Mutational analysis of a minibinder against a DUF2190 family protein

The target was a DUF2190 family protein from Alphaproteobacteria, with the sequence: MKTKISSGEVIDFTAPAGGTVSGTGVLLGTDLFLIPVTSNVAGDTVSGHANGVFDHVAEGAGSGQAFAVGDPVYWDATNKRITKTTTSNTKVGVAVAAKLTAATTVRFRIKQPA

The starting design was a 71-residue minibinder, with the sequence: SPNESDAQTQRLAQRFIAEFEAMHGVTFTPAQKRTVIEGAVKAAYAPSDTEMELKGYAFDVLMTFKEEAES

A model of the two together, with the target as the first chain:
Amino acid sequence: MKTKISSGEVIDFTAPAGGTVSGTGVLLGTDLFLIPVTSNVAGDTVSGHANGVFDHVAEGAGSGQAFAVGDPVYWDATNKRITKTTTSNTKVGVAVAAKLTAATTVRFRIKQPA
Amino acid sequence: SPNESDAQTQRLAQRFIAEFEAMHGVTFTPAQKRTVIEGAVKAAYAPSDTEMELKGYAFDVLMTFKEEAES
Repeated sequence: MKTKISSGEVIDFTAPAGGTVSGTGVLLGTDLFLIPVTSNVAGDTVSGHANGVFDHVAEGAGSGQAFAVGDPVYWDATNKRITKTTTSNTKVGVAVAAKLTAATTVRFRIKQPA
Repeated sequence: SPNESDAQTQRLAQRFIAEFEAMHGVTFTPAQKRTVIEGAVKAAYAPSDTEMELKGYAFDVLMTFKEEAES
């Protein structure tokens, strides 16, 4: 108990360029994906979720954007959304519910980049 | 080997489904169970060092199915 500071489920970080939006993912470097708790300007200290299950904005109406349970999901940092598109995007978790192509949100479980 | 890891993942997923069914007093359809099991293999969970992660994934999917049935 004395050696555990936290569960590691919520991590404080410095808001990157462009700041944060509560509930919109942030990929720090190539290795850490977080869901910010609050919206803050760049340079602020922000808390973010490093694990858990989230309903997040996802790429809709696009070829191959139907998600099946267990599918890997990727972070599109340009559009700030979850996508099935692998090119130039980091794997950040797995879908835990199906998403039809036209739907614009996906339920996924965070799995940190390897 | 990957095939041995997949088989172990499938056995663990089956066990977790049964555990959830007993714990929550529910019965899932064969299609729902197949979805969890196939998804577990697709998500590339390794049996030896990810059993708790596999259980978390499986329970998250099963809880979503349960919520849909209750809404």

None of these binders was made or assayed; all structures and binding effects were predicted.

The first mutant, Y57F, was predicted to bind the target better than the starting design. On helix 3 of the binder, Y57 had rested against target residues V94, V96 and R109. F57 kept both valines and exchanged R109 for the target's V69 and G70, suggesting that the ring suited this nonpolar patch better without its hydroxyl. This mutant became the template, the best design so far and the basis for further mutation.

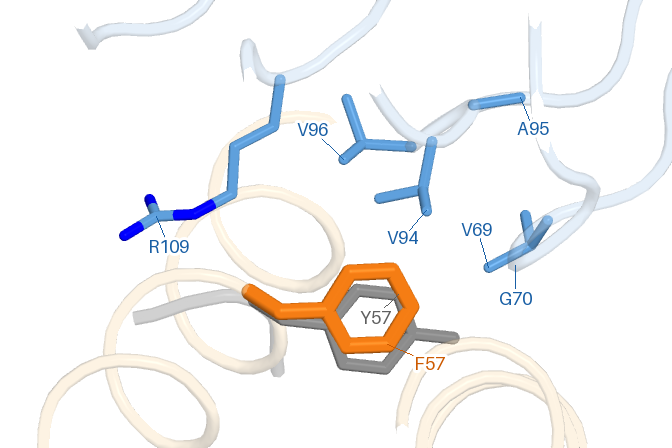
Y57F with target residues V69, G70, V94, V96 and R109, showing the old side chain in gray, the new one in orange and the target in blue. These views use one predicted model apiece and draw its polar contacts as dashes; the description keeps to bonds found in a majority of the models.

Following G56E, the modelled complex was more stable, and the mutation was kept. G56, on helix 3, had formed a backbone hydrogen bond to target R109, whereas the glutamate lay against that arginine and made a salt bridge with it. The charge pair apparently outweighed the loss of a backbone hydrogen bond from binder A43 to target K111.

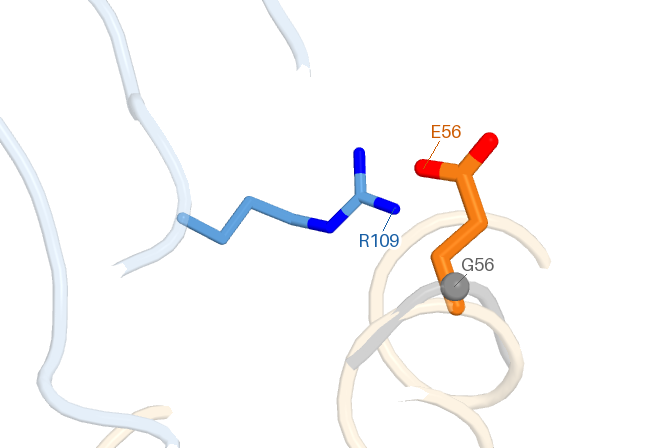
G56E beside target residue R109.

Introducing T35V and E56D together left the predicted affinity about the same, so the template was unchanged. On helix 2, V35 contacted target V69 as the similarly sized threonine had. The shorter D56 still touched target R109 but lost the salt bridge. Either that loss cost little or the valine compensated for it.

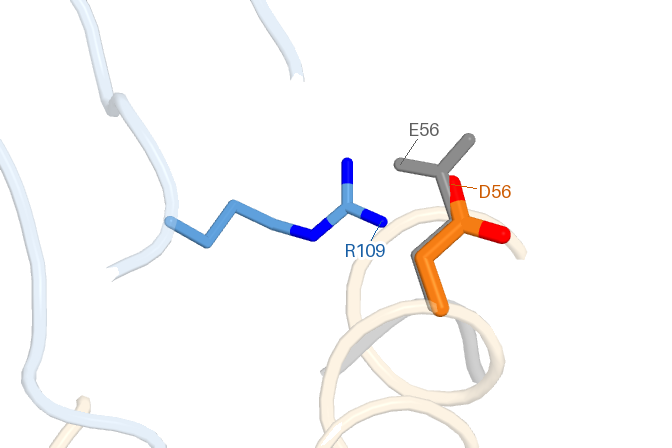
E56D beside target residue R109.

The mutant combining T35F with E56D performed far worse than the template in the predictions. It could not be placed reliably on the target, where T35 had met target V69 and E56 target R109. Since it differed from the preceding mutant only at position 35, the phenylalanine was the likely cause, perhaps being too bulky for the space beside V69.

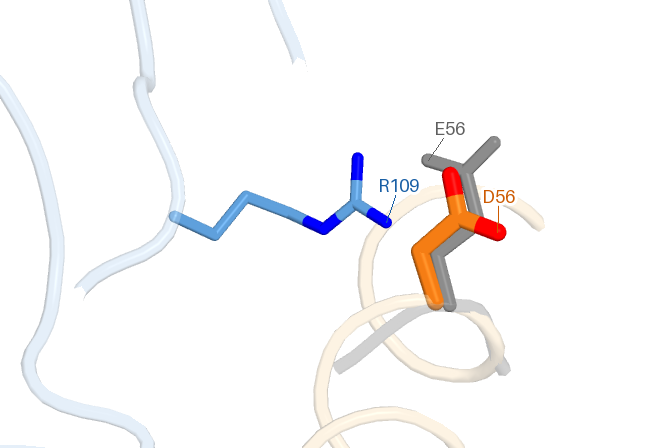
E56D laid onto the template's pose, with target residue R109.

When introduced into the template, F57A severely impaired predicted binding. The ring had covered target V69, G70, V94 and V96, and no dependable arrangement of the complex emerged without it. A methyl group presumably left most of this hydrophobic surface unfilled.

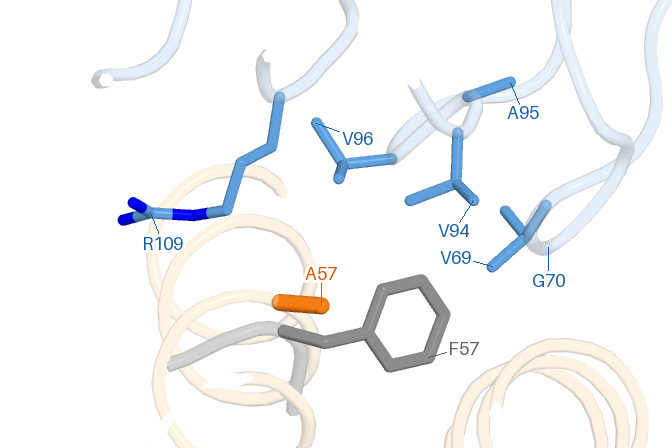
F57A laid onto the template's pose, with target residues V69, G70, V94 and V96.

Modelling suggested that, upon K42Q and T64E, the binder lost much of its affinity. On helix 2, K42 had lain against target G70 and D71 and formed a salt bridge with the latter, while T64 on helix 3 had hydrogen-bonded to target R107. The mutant's binding mode was uncertain. Glutamine lacks the charge to pair with D71, but the effects of the two mutations could not be separated.

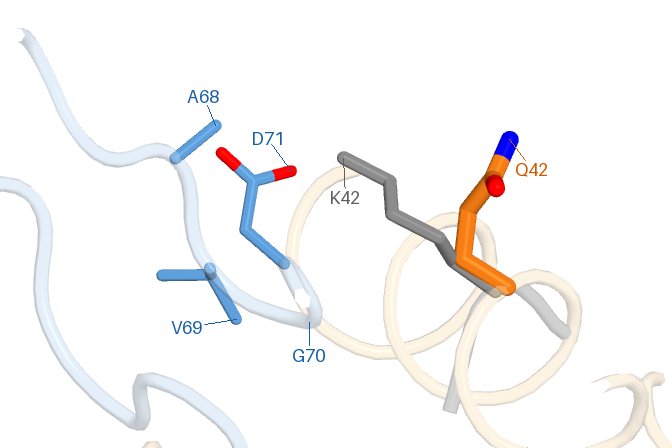
K42Q laid onto the template's pose, with target residues A68, V69, G70 and D71.

The mutant carrying A43W and D60I was predicted to bind far worse and was dropped. A43, on helix 2, had only grazed target G70, V94 and K111; D60, on helix 3, had contacted target V53 and V96 and formed a salt bridge with R109. No trustworthy model of the complex was obtained. Crowding by the tryptophan, loss of the acidic side chain, or both could have been responsible.

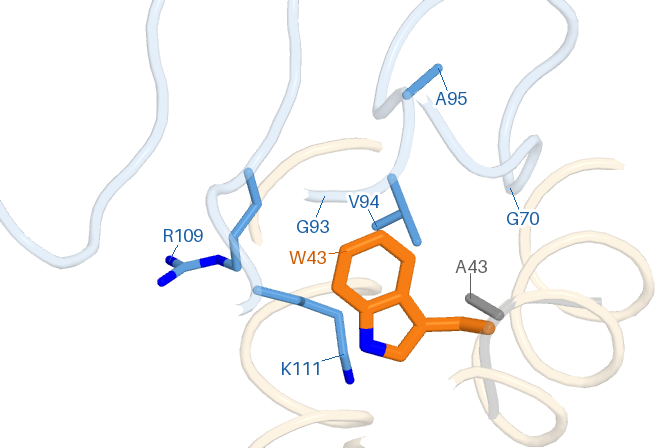
A43W laid onto the template's pose, with target residues G70, V94, R109 and K111.

Following G39N, the complex was predicted to be much less stable. G39, on helix 2, had made only glancing contact with target V69 and G70, yet the mutant found no well-defined position on the target. The absence of a side chain probably allowed the helix to approach closely here.

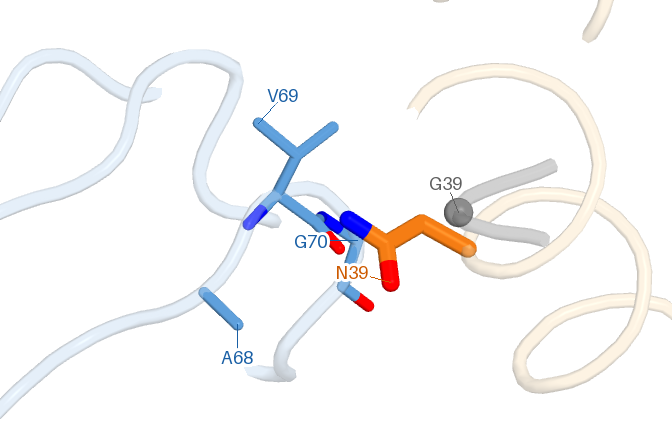
G39N laid onto the template's pose, with target residues A68, V69 and G70.

Introducing G39F sharply lowered the predicted affinity. A hydrophobic ring might in principle have suited target V69, but again no reliable complex replaced the light contacts of the glycine. That a polar and a nonpolar residue fared alike pointed to a lack of room.

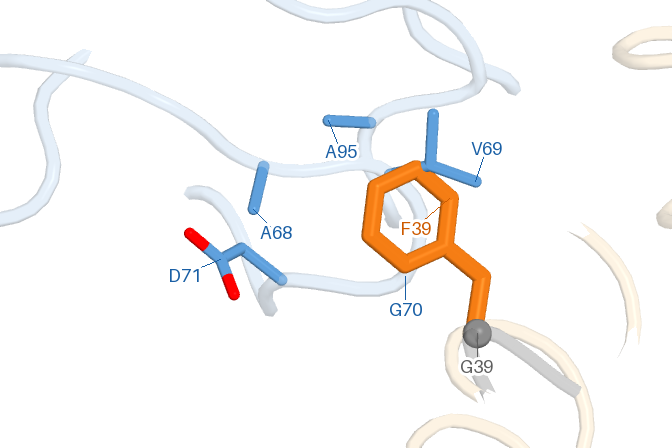
G39F laid onto the template's pose, with target residues V69, G70, D71 and A95.

Against the target, the F57I mutant was computed to perform far worse than the template. I57 gave up the ring's packing against target V69, G70, V94 and V96 and merely brushed R109 and K111, while binder Y45 lost its contact with target K111. Hydrophobicity alone therefore seemed insufficient, the branched isoleucine lacking the reach and flat face of phenylalanine.

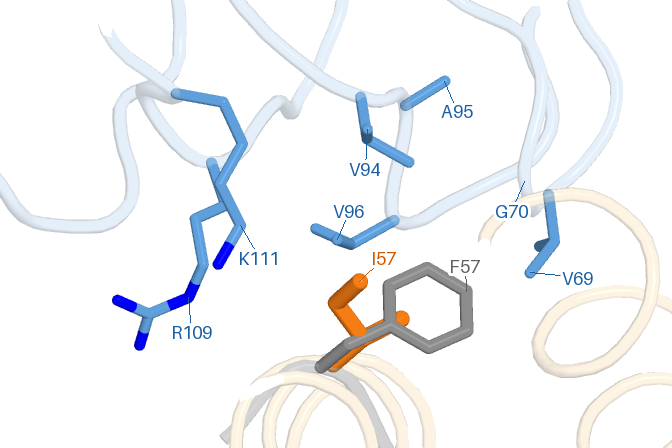
F57I with target residues V69, G70, V94, V96, R109 and K111.

When introduced into the template, A43I improved predicted binding, and it was carried forward. Where alanine had only skimmed target G70, V94 and K111, isoleucine packed against G70. Elsewhere, binder E56 gained a salt bridge to target K111, while binder K42 and Y45 ceased to pack against target D71 and K111, respectively. The gain may have come from the new packing, the new charge pair or both.

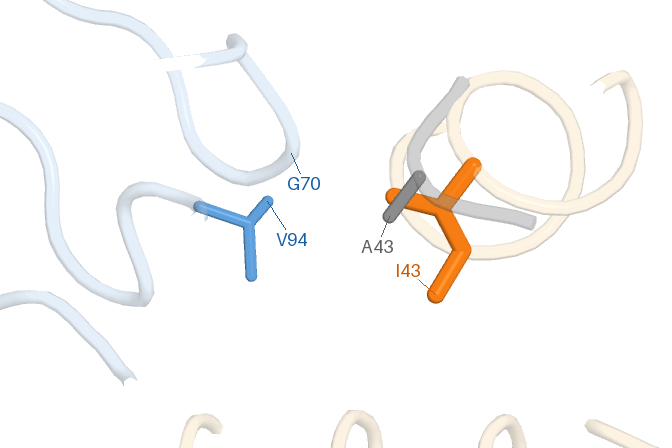
A43I with target residues G70 and V94.

Modelling suggested that, upon F57M and T64N, the binder suffered a large loss of affinity. F57 had covered the target's valine patch, and T64 had both touched and hydrogen-bonded to target R107; the mutant could not be positioned with confidence. Losing the ring was a plausible cause, given the other substitutions of F57, although T64N may also have contributed.

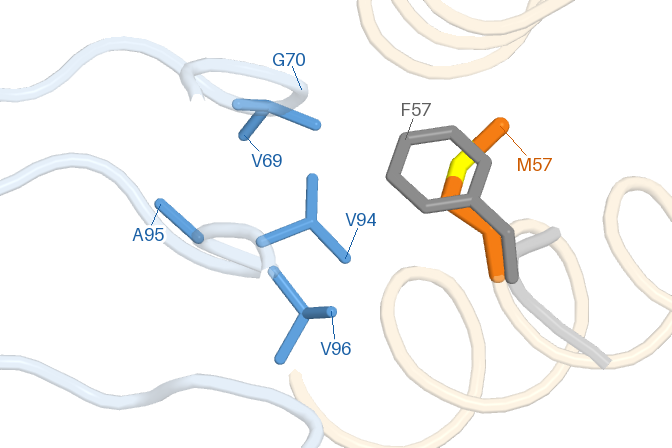
F57M laid onto the template's pose, with target residues V69, G70, V94 and V96.

The mutant combining I43A with P47G was predicted to bind better and became the template. Restoring alanine reduced the packing against target G70 to marginal contact with G70 and V94, and neither proline nor glycine at binder loop position 47 touched the target consistently. These contacts did not explain the gain. However, only P47G distinguished this mutant from the lower-ranked template that preceded A43I, which implicated the glycine, possibly through a more flexible loop.

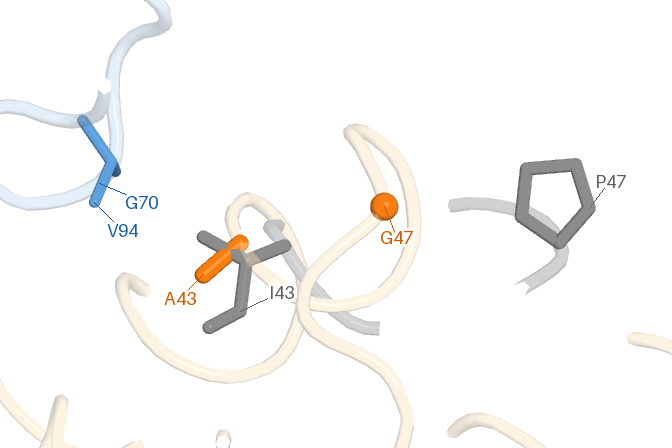
I43A and P47G with target residues G70 and V94.

Following Q8E, the modelled complex was about equally stable, and the template was left as it was. Position 8 lay on helix 1 of the binder, where neither side chain made lasting contact with the target, so the added charge had no evident partner there.

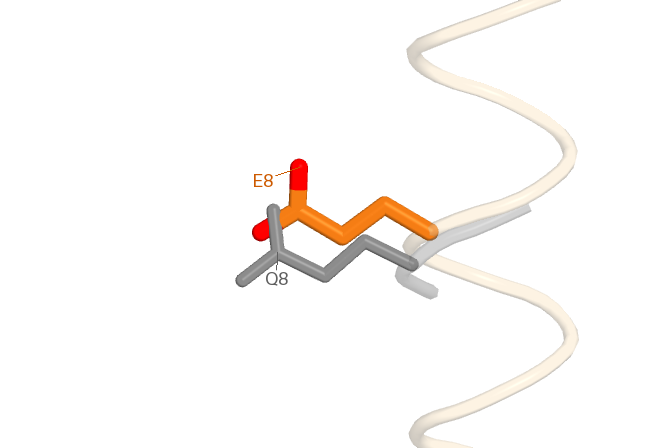
Q8E, with no target residue near enough to be drawn.

Introducing V61K greatly lowered the predicted affinity. On helix 3, V61 had sat against target V69 and V96, both also contacted by binder F57, and the mutant had no convincing bound arrangement. Lysine would probably have forced a long, charged side chain into a nonpolar site.

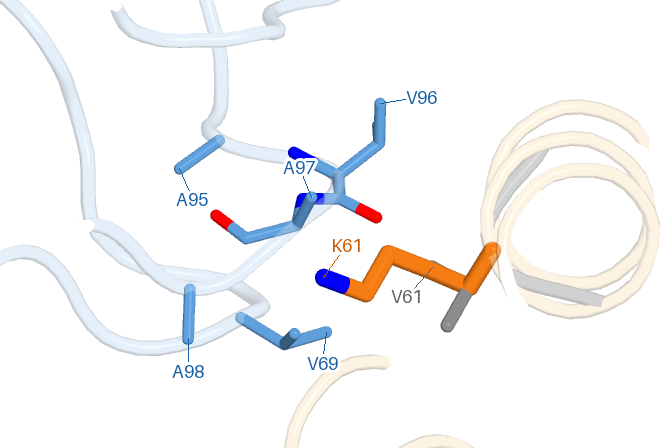
V61K laid onto the template's pose, with target residues V69, A95, V96 and A97.

The mutant carrying Q8E and S48L outperformed the template in predicted binding, and both mutations were kept. E8 again stayed clear of the target. In the binder's loop, S48 had scarcely reached target K111, whereas L48 packed against both V94 and K111. As Q8E alone had made little difference, the leucine most likely supplied the gain by extending the hydrophobic contact.

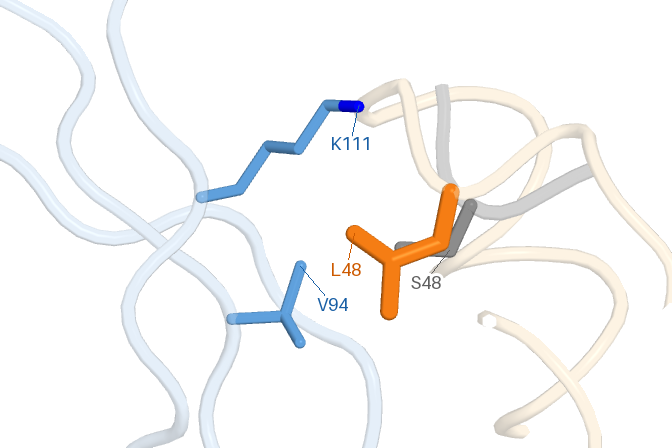
S48L with target residues V94 and K111.

When introduced together, E53F and T64S strongly impaired predicted binding. On helix 3 of the binder, E53 had formed a salt bridge with target K111 and T64 a hydrogen bond with target R107. The mutant's placement was unreliable. Phenylalanine removed a charge, and serine kept a hydroxyl but lost a methyl group; neither change was examined alone.

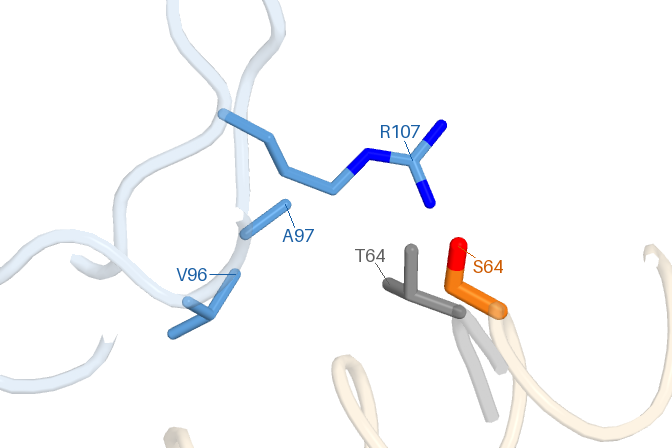
T64S laid onto the template's pose, with target residues V96, A97 and R107.

Modelling suggested that, upon G39H, the binder lost much of its affinity. The glycine's slight contact with target V69 and G70 gave way to an ill-defined complex. Like asparagine and phenylalanine, histidine appeared too large for this position.

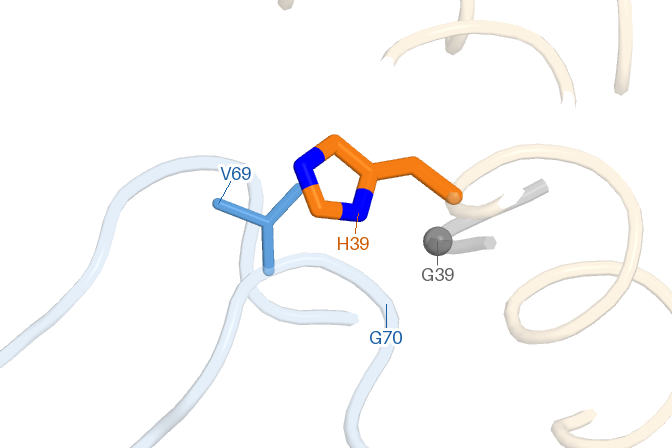
G39H laid onto the template's pose, with target residues V69 and G70.

The best design overall carried Q8E, P47G, S48L, G56E and Y57F. It had a confidently modelled interface and was predicted to bind far better than the starting design. Its sequence was: SPNESDAETQRLAQRFIAEFEAMHGVTFTPAQKRTVIEGAVKAAYAGLDTEMELKEFAFDVLMTFKEEAES

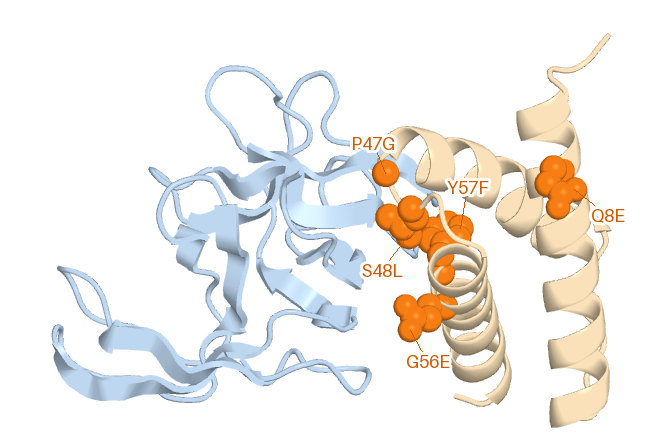
The final complex, with the target in pale blue, the binder in pale orange and the side chains that differ from the start as orange spheres.

Taken together, the predictions favored a binder that covered the target's V69, G70, V94 and V96 with closely fitting nonpolar side chains. Phenylalanine was the best residue tried at binder position 57, supported by valine at 61 and leucine at 48. On helix 2, the models preferred glycine at 39 and a modest side chain such as threonine or valine at 35, while position 43 accepted alanine or isoleucine. Glycine was favored at loop position 47, and in the final model the backbones of binder A46 and G47 hydrogen-bonded to target K91 and K111, respectively.

Around this core, the favored design complemented the target's charges. Binder E56 and D60 paired with target R109, binder E53 with target K111, and binder K42 with target D71, while target R107 received a salt bridge from binder E67 and a hydrogen bond from T64. Of these residues, only E56 was assessed by a single mutation. The predictions argued against large side chains at 35 and 39, loss of the aromatic ring at 57 and a charged lysine at 61, and, less certainly, against disturbing the polar contacts at 42, 53, 60 and 64.